# Designing a nanobody against a hemerythrin-like protein

The target is a hemerythrin-like domain-containing protein from a Gammaproteobacteria bacterium.

Target sequence: MPSLPFWTPRLSVGNALLDAQHITLLELSREMLRILADRPRNNEAIYVLLRDIAECYESHGELEEQVLALDGSAALYEHRRRAELIRTELREQLASAKENTTDRTALAAAVGAWIDHHIGELRSPLAGS

Starting nanobody, numbered sequentially along the chain: QVQLVESGGGLVQAGGSLRLSCAASGFTGRIWQEAWYRQAPGKEREWVAAIILNGRVKKYADSVKGRFTISRDNAKNTVYLQMNSLKPEDTAVYYCYVFSRRNYWGQGTQVTVSA

In silico complex, binder last:
Amino acid sequence: MPSLPFWTPRLSVGNALLDAQHITLLELSREMLRILADRPRNNEAIYVLLRDIAECYESHGELEEQVLALDGSAALYEHRRRAELIRTELREQLASAKENTTDRTALAAAVGAWIDHHIGELRSPLAGS
Amino acid sequence: QVQLVESGGGLVQAGGSLRLSCAASGFTGRIWQEAWYRQAPGKEREWVAAIILNGRVKKYADSVKGRFTISRDNAKNTVYLQMNSLKPEDTAVYYCYVFSRRNYWGQGTQVTVSA
């Protein structure tokens, strides 16, 4: 099972709304890892929480585009590309969860990777300047 | 129709206490975060405190830790901010915030702390 970071000010991207949404994504992802380790297996809980995670990433991405577009950053294109990669993987994992064919080890690794990639890619200091 | 209604603001002397309330209604989706933000004149809106996972996770800004407590009453669908040991620096408009598929804001309630 991957280990997720706990929120600290080091993870701030300098925007209070984005930071709050990052905290939410971290805690939803932590809850998913807990459910994936649970016994007995609860396929319905996996599907319901994964659907919530997918919706949360979508809503969070909309705010990120607003902030990056206001910045006028060339990084907006790269941000959209990375966000679409996560959304594509989420769609695939949701399809597997709906059909009760989830690879729990692969899903746990994906959840960890989405957090590492997303938080690492967005640690630009928008408000730290 | 989503509504967030704040109440409980007012004028208080330094060292005093206030309790803010945010009554939420009209949400049809999952509420992922409930929070309080504040905005002092001429400053950016800043995060103060948040509840995540139905209260299992509570987070506070460093400037209010130990003085403010966020809580929720599930039966009333209401979030509270208990503010103790108030300082003039806490003077601001306080906004209720909900993250549920979108960002939702209340209209704000004024808190004024006099010396």

All structures and binding outcomes here are computed predictions, not laboratory measurements.

## The loops around target Ser59

Does glutamate in place of the binder's Arg101 damage the interface? Yes, predicted binding suffers greatly. Arg101, in CDR3, makes a backbone hydrogen bond to target Ser59, while the variant cannot be placed reliably. A negative charge may be unwelcome near target Glu55. The starting nanobody remains the reference, the best design so far.

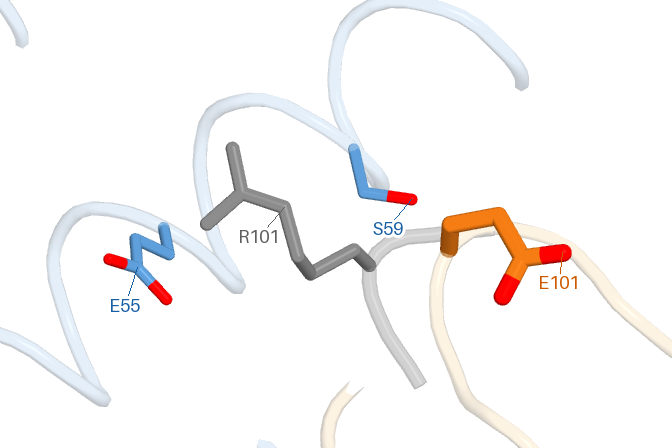
Glutamate in place of Arg101, with the old side chain gray, the new one orange and target Glu55 and Ser59 blue. These views use one predicted model apiece and draw its polar contacts as dashes; the text counts only contacts that most of the models share.

True or false: tyrosine in place of Trp32 is expected to strengthen binding. False; predicted binding gets weaker. In CDR1, Trp32 lies against target Glu55, Cys56 and Ser59. Tyrosine keeps only the cysteine contact, adding target Thr24 and a hydrogen bond to target Asp52. These gains apparently cannot replace the broader ring.

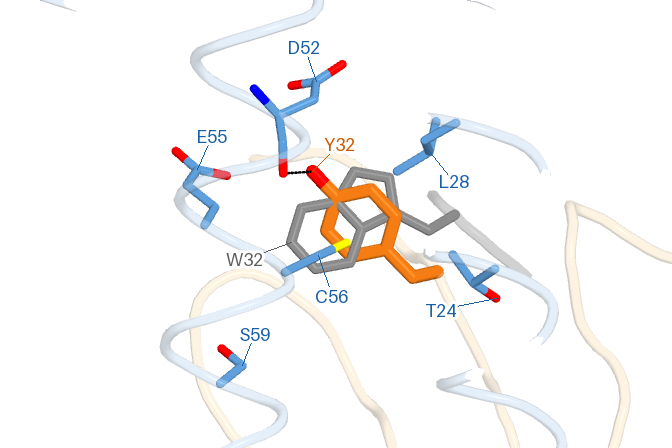
Tyrosine in place of Trp32, near target Asp52, Glu55 and Cys56.

## CDR1, CDR2 and the target's acidic residues

With phenylalanine in place of Gly29 and lysine in place of both Arg56 and Arg101, is the nanobody expected to keep, gain or lose binding? It likely gains, and becomes the reference. Phe29 reaches target Glu55, where glycine has no lasting contact. In CDR2, Lys56 retains the salt bridge to target Glu31 and adds packing there, still near the target's positive Arg34. Lys101 preserves the backbone bond. No single mutation can be credited.

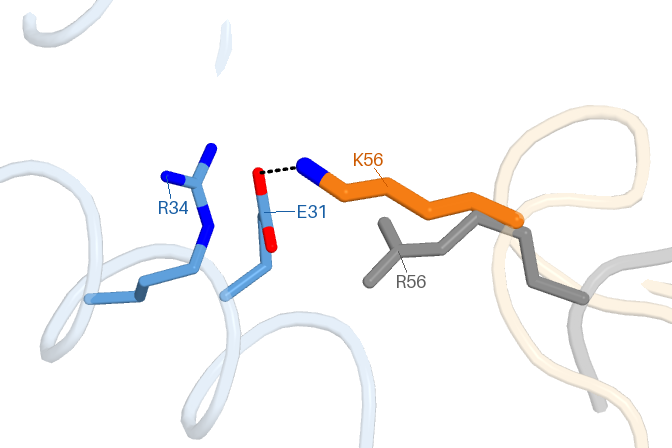
Lysine in place of Arg56, near target Glu31 and Arg34.

If we introduce histidine in place of Phe29, glutamine in place of Ile52 and proline in place of Lys59, should the binder improve? No, expect a decline. Gln52 adds contact with target Ile23, but His29 lets go of target Glu55, and proline removes Lys59's salt bridge to target Glu27. The losses plausibly outweigh the gain.

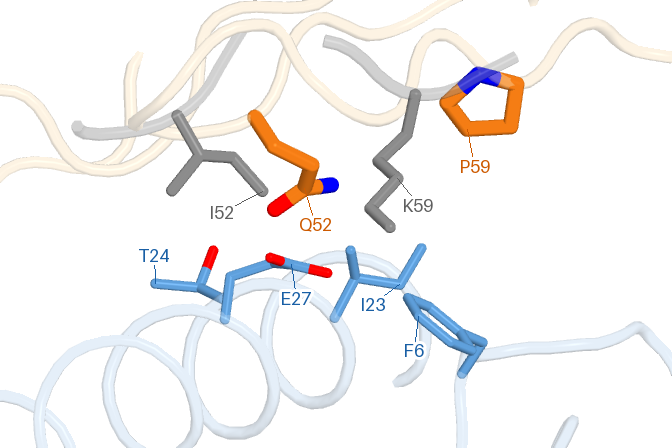
Glutamine in place of Ile52 and proline in place of Lys59, near target Ile23 and Glu27.

Would skipping histidine in place of both Leu53 and Lys59 mean missing a better binder? No, predicted binding declines sharply. Leu53 covers target Leu28 and Glu31, and Lys59 pairs with target Glu27. The variant has no dependable pose, perhaps because histidine, polar and mostly uncharged, suits neither job.

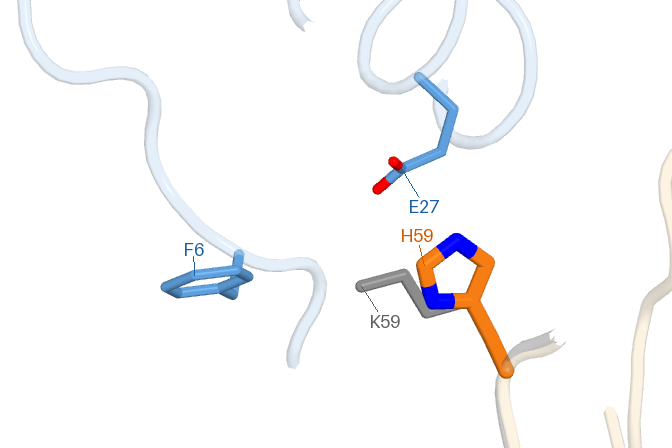
Histidine in place of Lys59, overlaid on the earlier pose near target Phe6 and Glu27.

Do methionine in place of Gln33 and arginine in place of Lys58 damage the interface? No, they are predicted to benefit binding, and both enter the reference. Gln33 hydrogen-bonds to target Thr24 and the backbone of target Ala20; Met33 packs against both instead. Binder position 58 makes no lasting contact either way. This suggests that the patch favors a flexible nonpolar chain, though methionine is not tested alone.

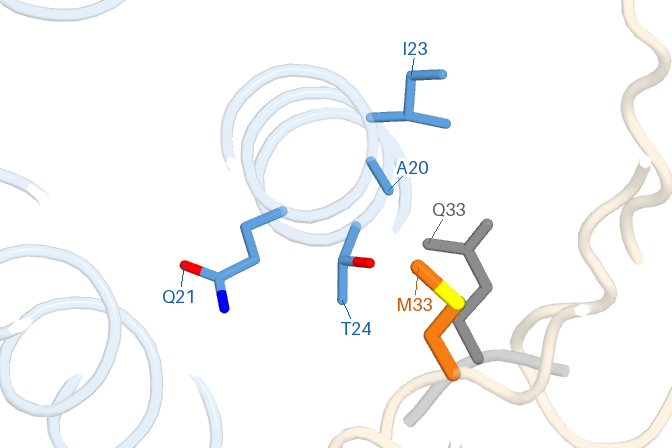
Methionine in place of Gln33, near target Ala20 and Thr24.

## The surface around target Thr24 and Cys56

True or false: threonine in place of Trp32 is expected to strengthen binding. False; predicted binding is essentially unchanged, and the reference keeps tryptophan. Threonine holds target Asp52 and Cys56 while exchanging target Glu55 for Leu28. Lys101 loses its backbone bond, but new packing by the binder's Arg30, Ile52 and Phe99 may compensate.

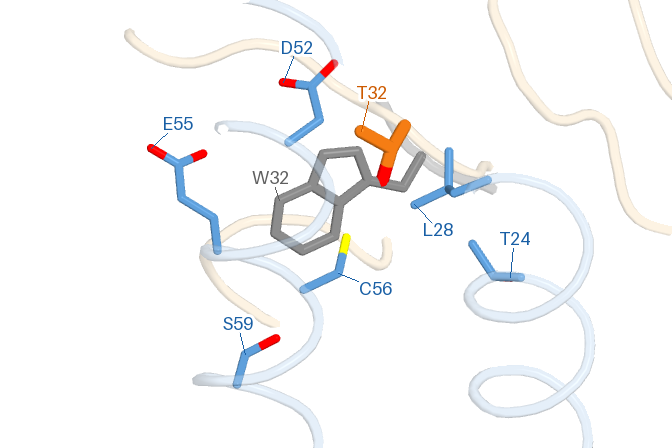
Threonine in place of Trp32, near target Leu28, Asp52 and Cys56.

Is a variant with lysine in place of Tyr97 and tyrosine in place of Phe99 expected to keep, gain or lose binding? It is likely to lose a great deal. Tyr97 rests on target Leu17, and Phe99 on target Gln21, Thr24, Cys56 and Ser59. No reliable pose emerges. A charge beside leucine or a buried hydroxyl could be responsible.

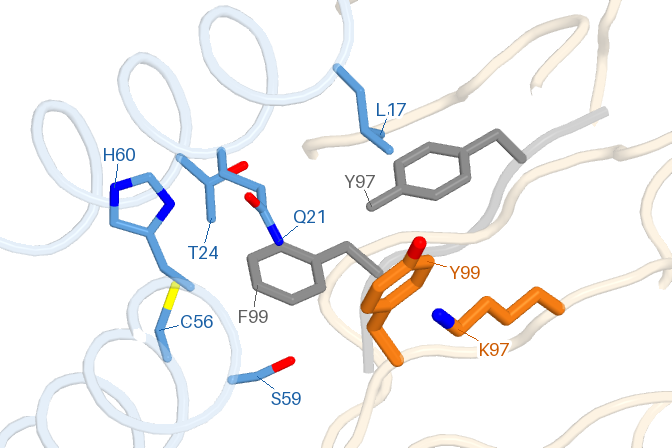
Lysine in place of Tyr97 and tyrosine in place of Phe99, near target Leu17, Gln21 and Cys56.

Should tyrosine in place of Trp32 with leucine in place of Lys101 improve the binder? No, expect a steep decline. The original pair touches target Asp52, Glu55, Cys56 and Ser59, whereas the variant's placement is uncertain. Tyr32 is already unfavorable in the starting design, so leucine's share is unclear.

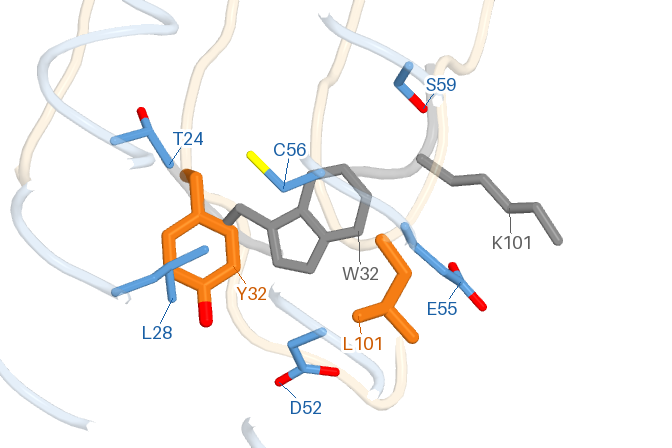
Tyrosine in place of Trp32 and leucine in place of Lys101, near target Asp52 and Ser59.

Would we overlook a better binder by omitting threonine in place of Trp32 combined with leucine in place of Met33? No, modelled binding falls heavily. The nanobody shifts, neither new residue holds a contact, and Lys56 loses its salt bridge to target Glu31. Since Thr32 alone is tolerated, branched leucine or the combination is the likely cause.

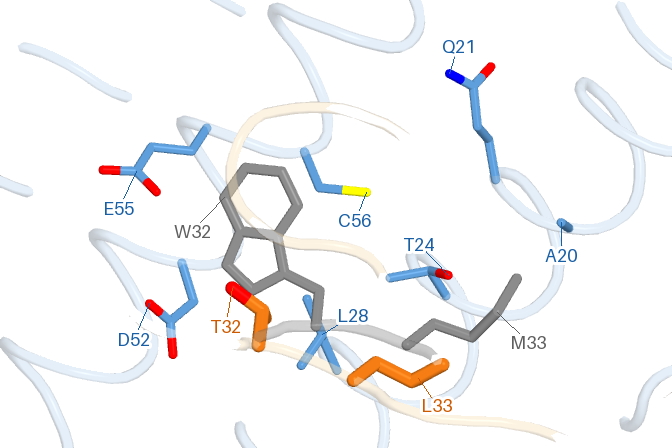
Threonine in place of Trp32 and leucine in place of Met33, near target Ala20, Thr24 and Cys56.

Does tryptophan in place of Phe99 harm the interface? No, it is predicted to benefit binding greatly, and this variant becomes the reference. Trp99 keeps phenylalanine's contacts, reaches target His60 and hydrogen-bonds to target Ser59. Its larger ring, with an NH donor, seems to fit this site more fully. Arg30 also gains a salt bridge to target Glu55, and Trp32 a hydrogen bond to target Asp52.

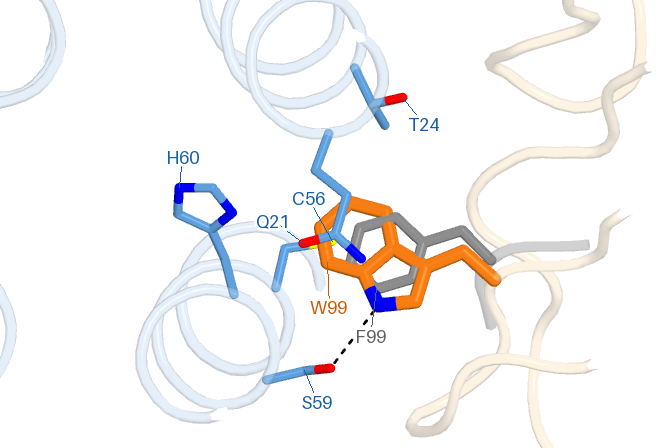
Tryptophan in place of Phe99, near target Cys56, Ser59 and His60.

True or false: with Trp99 present, tyrosine in place of Trp32 is expected to strengthen binding. False; computed binding weakens. Tyrosine touches target Cys56 and hydrogen-bonds to target Glu55, but gives up target Asp52 and Ser59. Arg30 also loses its new salt bridge, suggesting that these CDR1 residues work together.

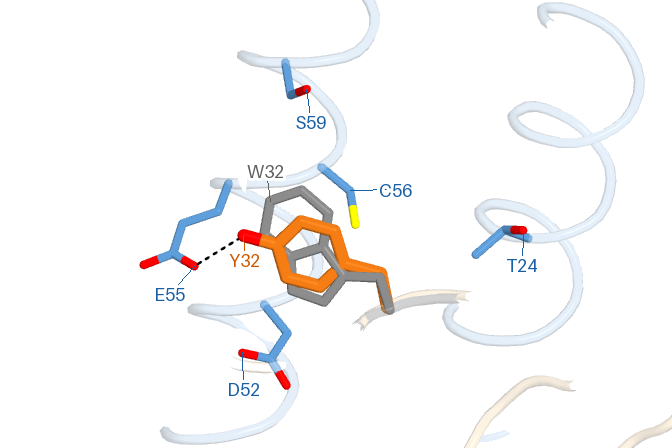
Tyrosine in place of Trp32, near target Asp52, Glu55 and Ser59.

Is the variant with tyrosine in place of Lys101 expected to keep, gain or lose binding? It is predicted to lose a great deal. The backbone bond to target Ser59 survives, but Trp32 loses its hydrogen bond, and framework residues Tyr37 and Trp47 lose target Leu17 and Ala20, respectively. The local contact does not explain the result; the ring may disturb how the binder sits.

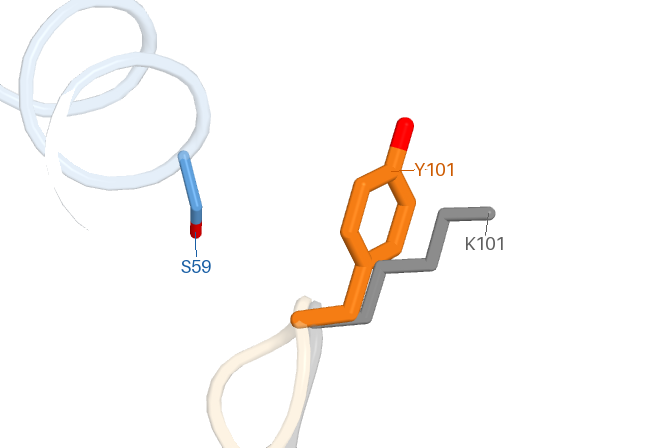
Tyrosine in place of Lys101, near target Ser59.

## Across the three binding loops

If we put tyrosine in place of Arg30, phenylalanine in place of Trp32 and tyrosine in place of Val57, should predicted binding improve? No, expect a large decline. Arg30 pairs with target Asp52 and Glu55, Trp32 bonds to that aspartate, and Val57 touches target Glu27. The variant lacks a trustworthy pose, possibly because an acidic patch loses its positive partner.

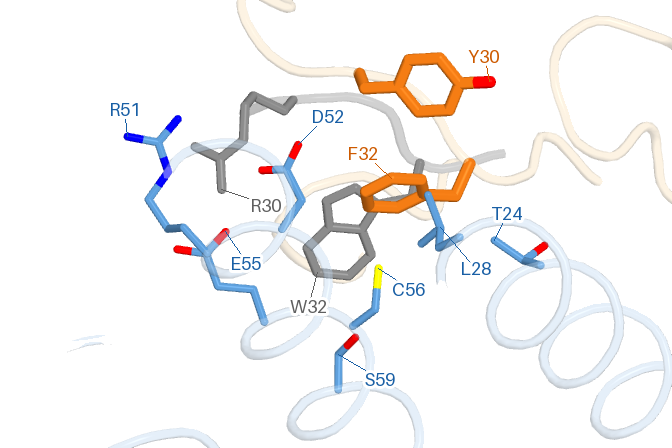
Tyrosine in place of Arg30 and phenylalanine in place of Trp32, near target Asp52 and Glu55.

Would passing over tyrosine in place of Ile52 with serine in place of Trp99 cost us a better binder? No, predicted binding is far weaker. Ile52 fits against target Ile23, Thr24 and Glu27, where tyrosine may be too bulky, and serine probably leaves tryptophan's site unfilled. The variant has no reliable pose with which to check either idea.

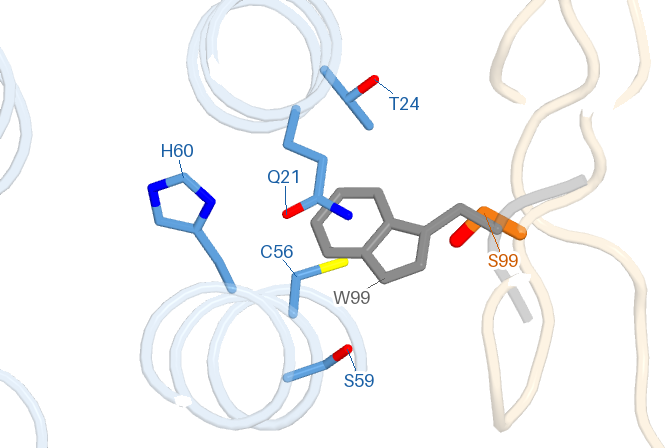
Serine in place of Trp99, overlaid on the earlier pose near target Gln21, Cys56 and His60.

Does phenylalanine in place of Met33 damage the interface? Yes, predicted binding suffers badly. Both side chains touch target Ala20 and Thr24, but Trp32 now loses target Asp52, and Tyr37 loses target Leu17. The rigid ring may displace neighbors that methionine accommodates.

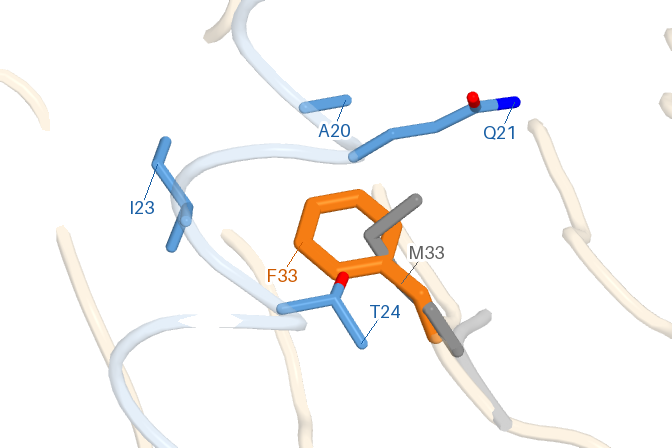
Phenylalanine in place of Met33, near target Ala20 and Thr24.

True or false: phenylalanine in place of Trp32 with glycine in place of Leu53 is expected to strengthen binding. False; modelled binding gets much weaker. Phe32 keeps most of the packing but cannot hydrogen-bond to target Asp52. Glycine only grazes target Leu28 and loses target Glu31. Either mutation could contribute.

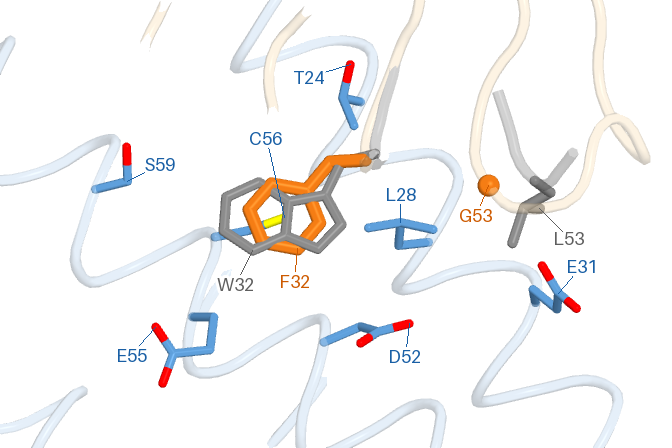
Phenylalanine in place of Trp32 and glycine in place of Leu53, near target Leu28, Glu31 and Asp52.

Would leaving out phenylalanine in place of Arg30 mean missing a better binder? No, predicted binding drops sharply. The salt bridges to target Asp52 and Glu55 vanish, the ring scarcely reaches the aspartate, and Trp32 loses its hydrogen bond. Positive charge appears important here, despite nearby target Arg51.

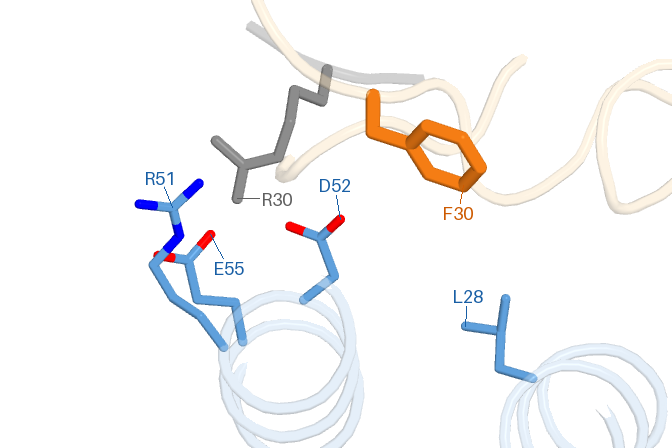
Phenylalanine in place of Arg30, near target Arg51, Asp52 and Glu55.

## The whole interface

The best design carries Phe29, Met33, Lys56, Arg58, Trp99 and Lys101. It is predicted to bind far better than the start, with a confidently modelled interface.

Final sequence: QVQLVESGGGLVQAGGSLRLSCAASGFTFRIWMEAWYRQAPGKEREWVAAIILNGKVRKYADSVKGRFTISRDNAKNTVYLQMNSLKPEDTAVYYCYVWSKRNYWGQGTQVTVSA

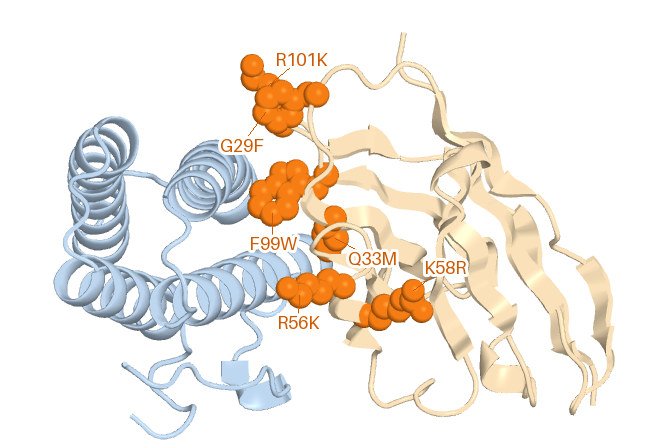
The final complex, with the target pale blue, the binder pale orange and side chains that differ from the start as orange spheres.

The predictions favor tryptophan at binder position 99, spanning target Gln21, Thr24, Cys56, Ser59 and His60. They favor positive partners for the target's acids: Arg30 for target Asp52 and Glu55, Lys56 for target Glu31, and Lys59 for target Glu27. The binder's Trp32 supplies packing and a hydrogen bond, although threonine is tolerated in an earlier reference. Flexible Met33 and aliphatic Ile52 and Leu53 add nonpolar contact, while the binder's aromatic Tyr37, Tyr97 and Trp105 cover target Leu17.

On the binder, the predictions disfavor phenylalanine at 30 or 33, tyrosine at 32, and glutamate or tyrosine at 101, where lysine or arginine fits. Shrinking Leu53 or Trp99 and removing Lys59's charge also look unfavorable, though that evidence comes only from combined mutations.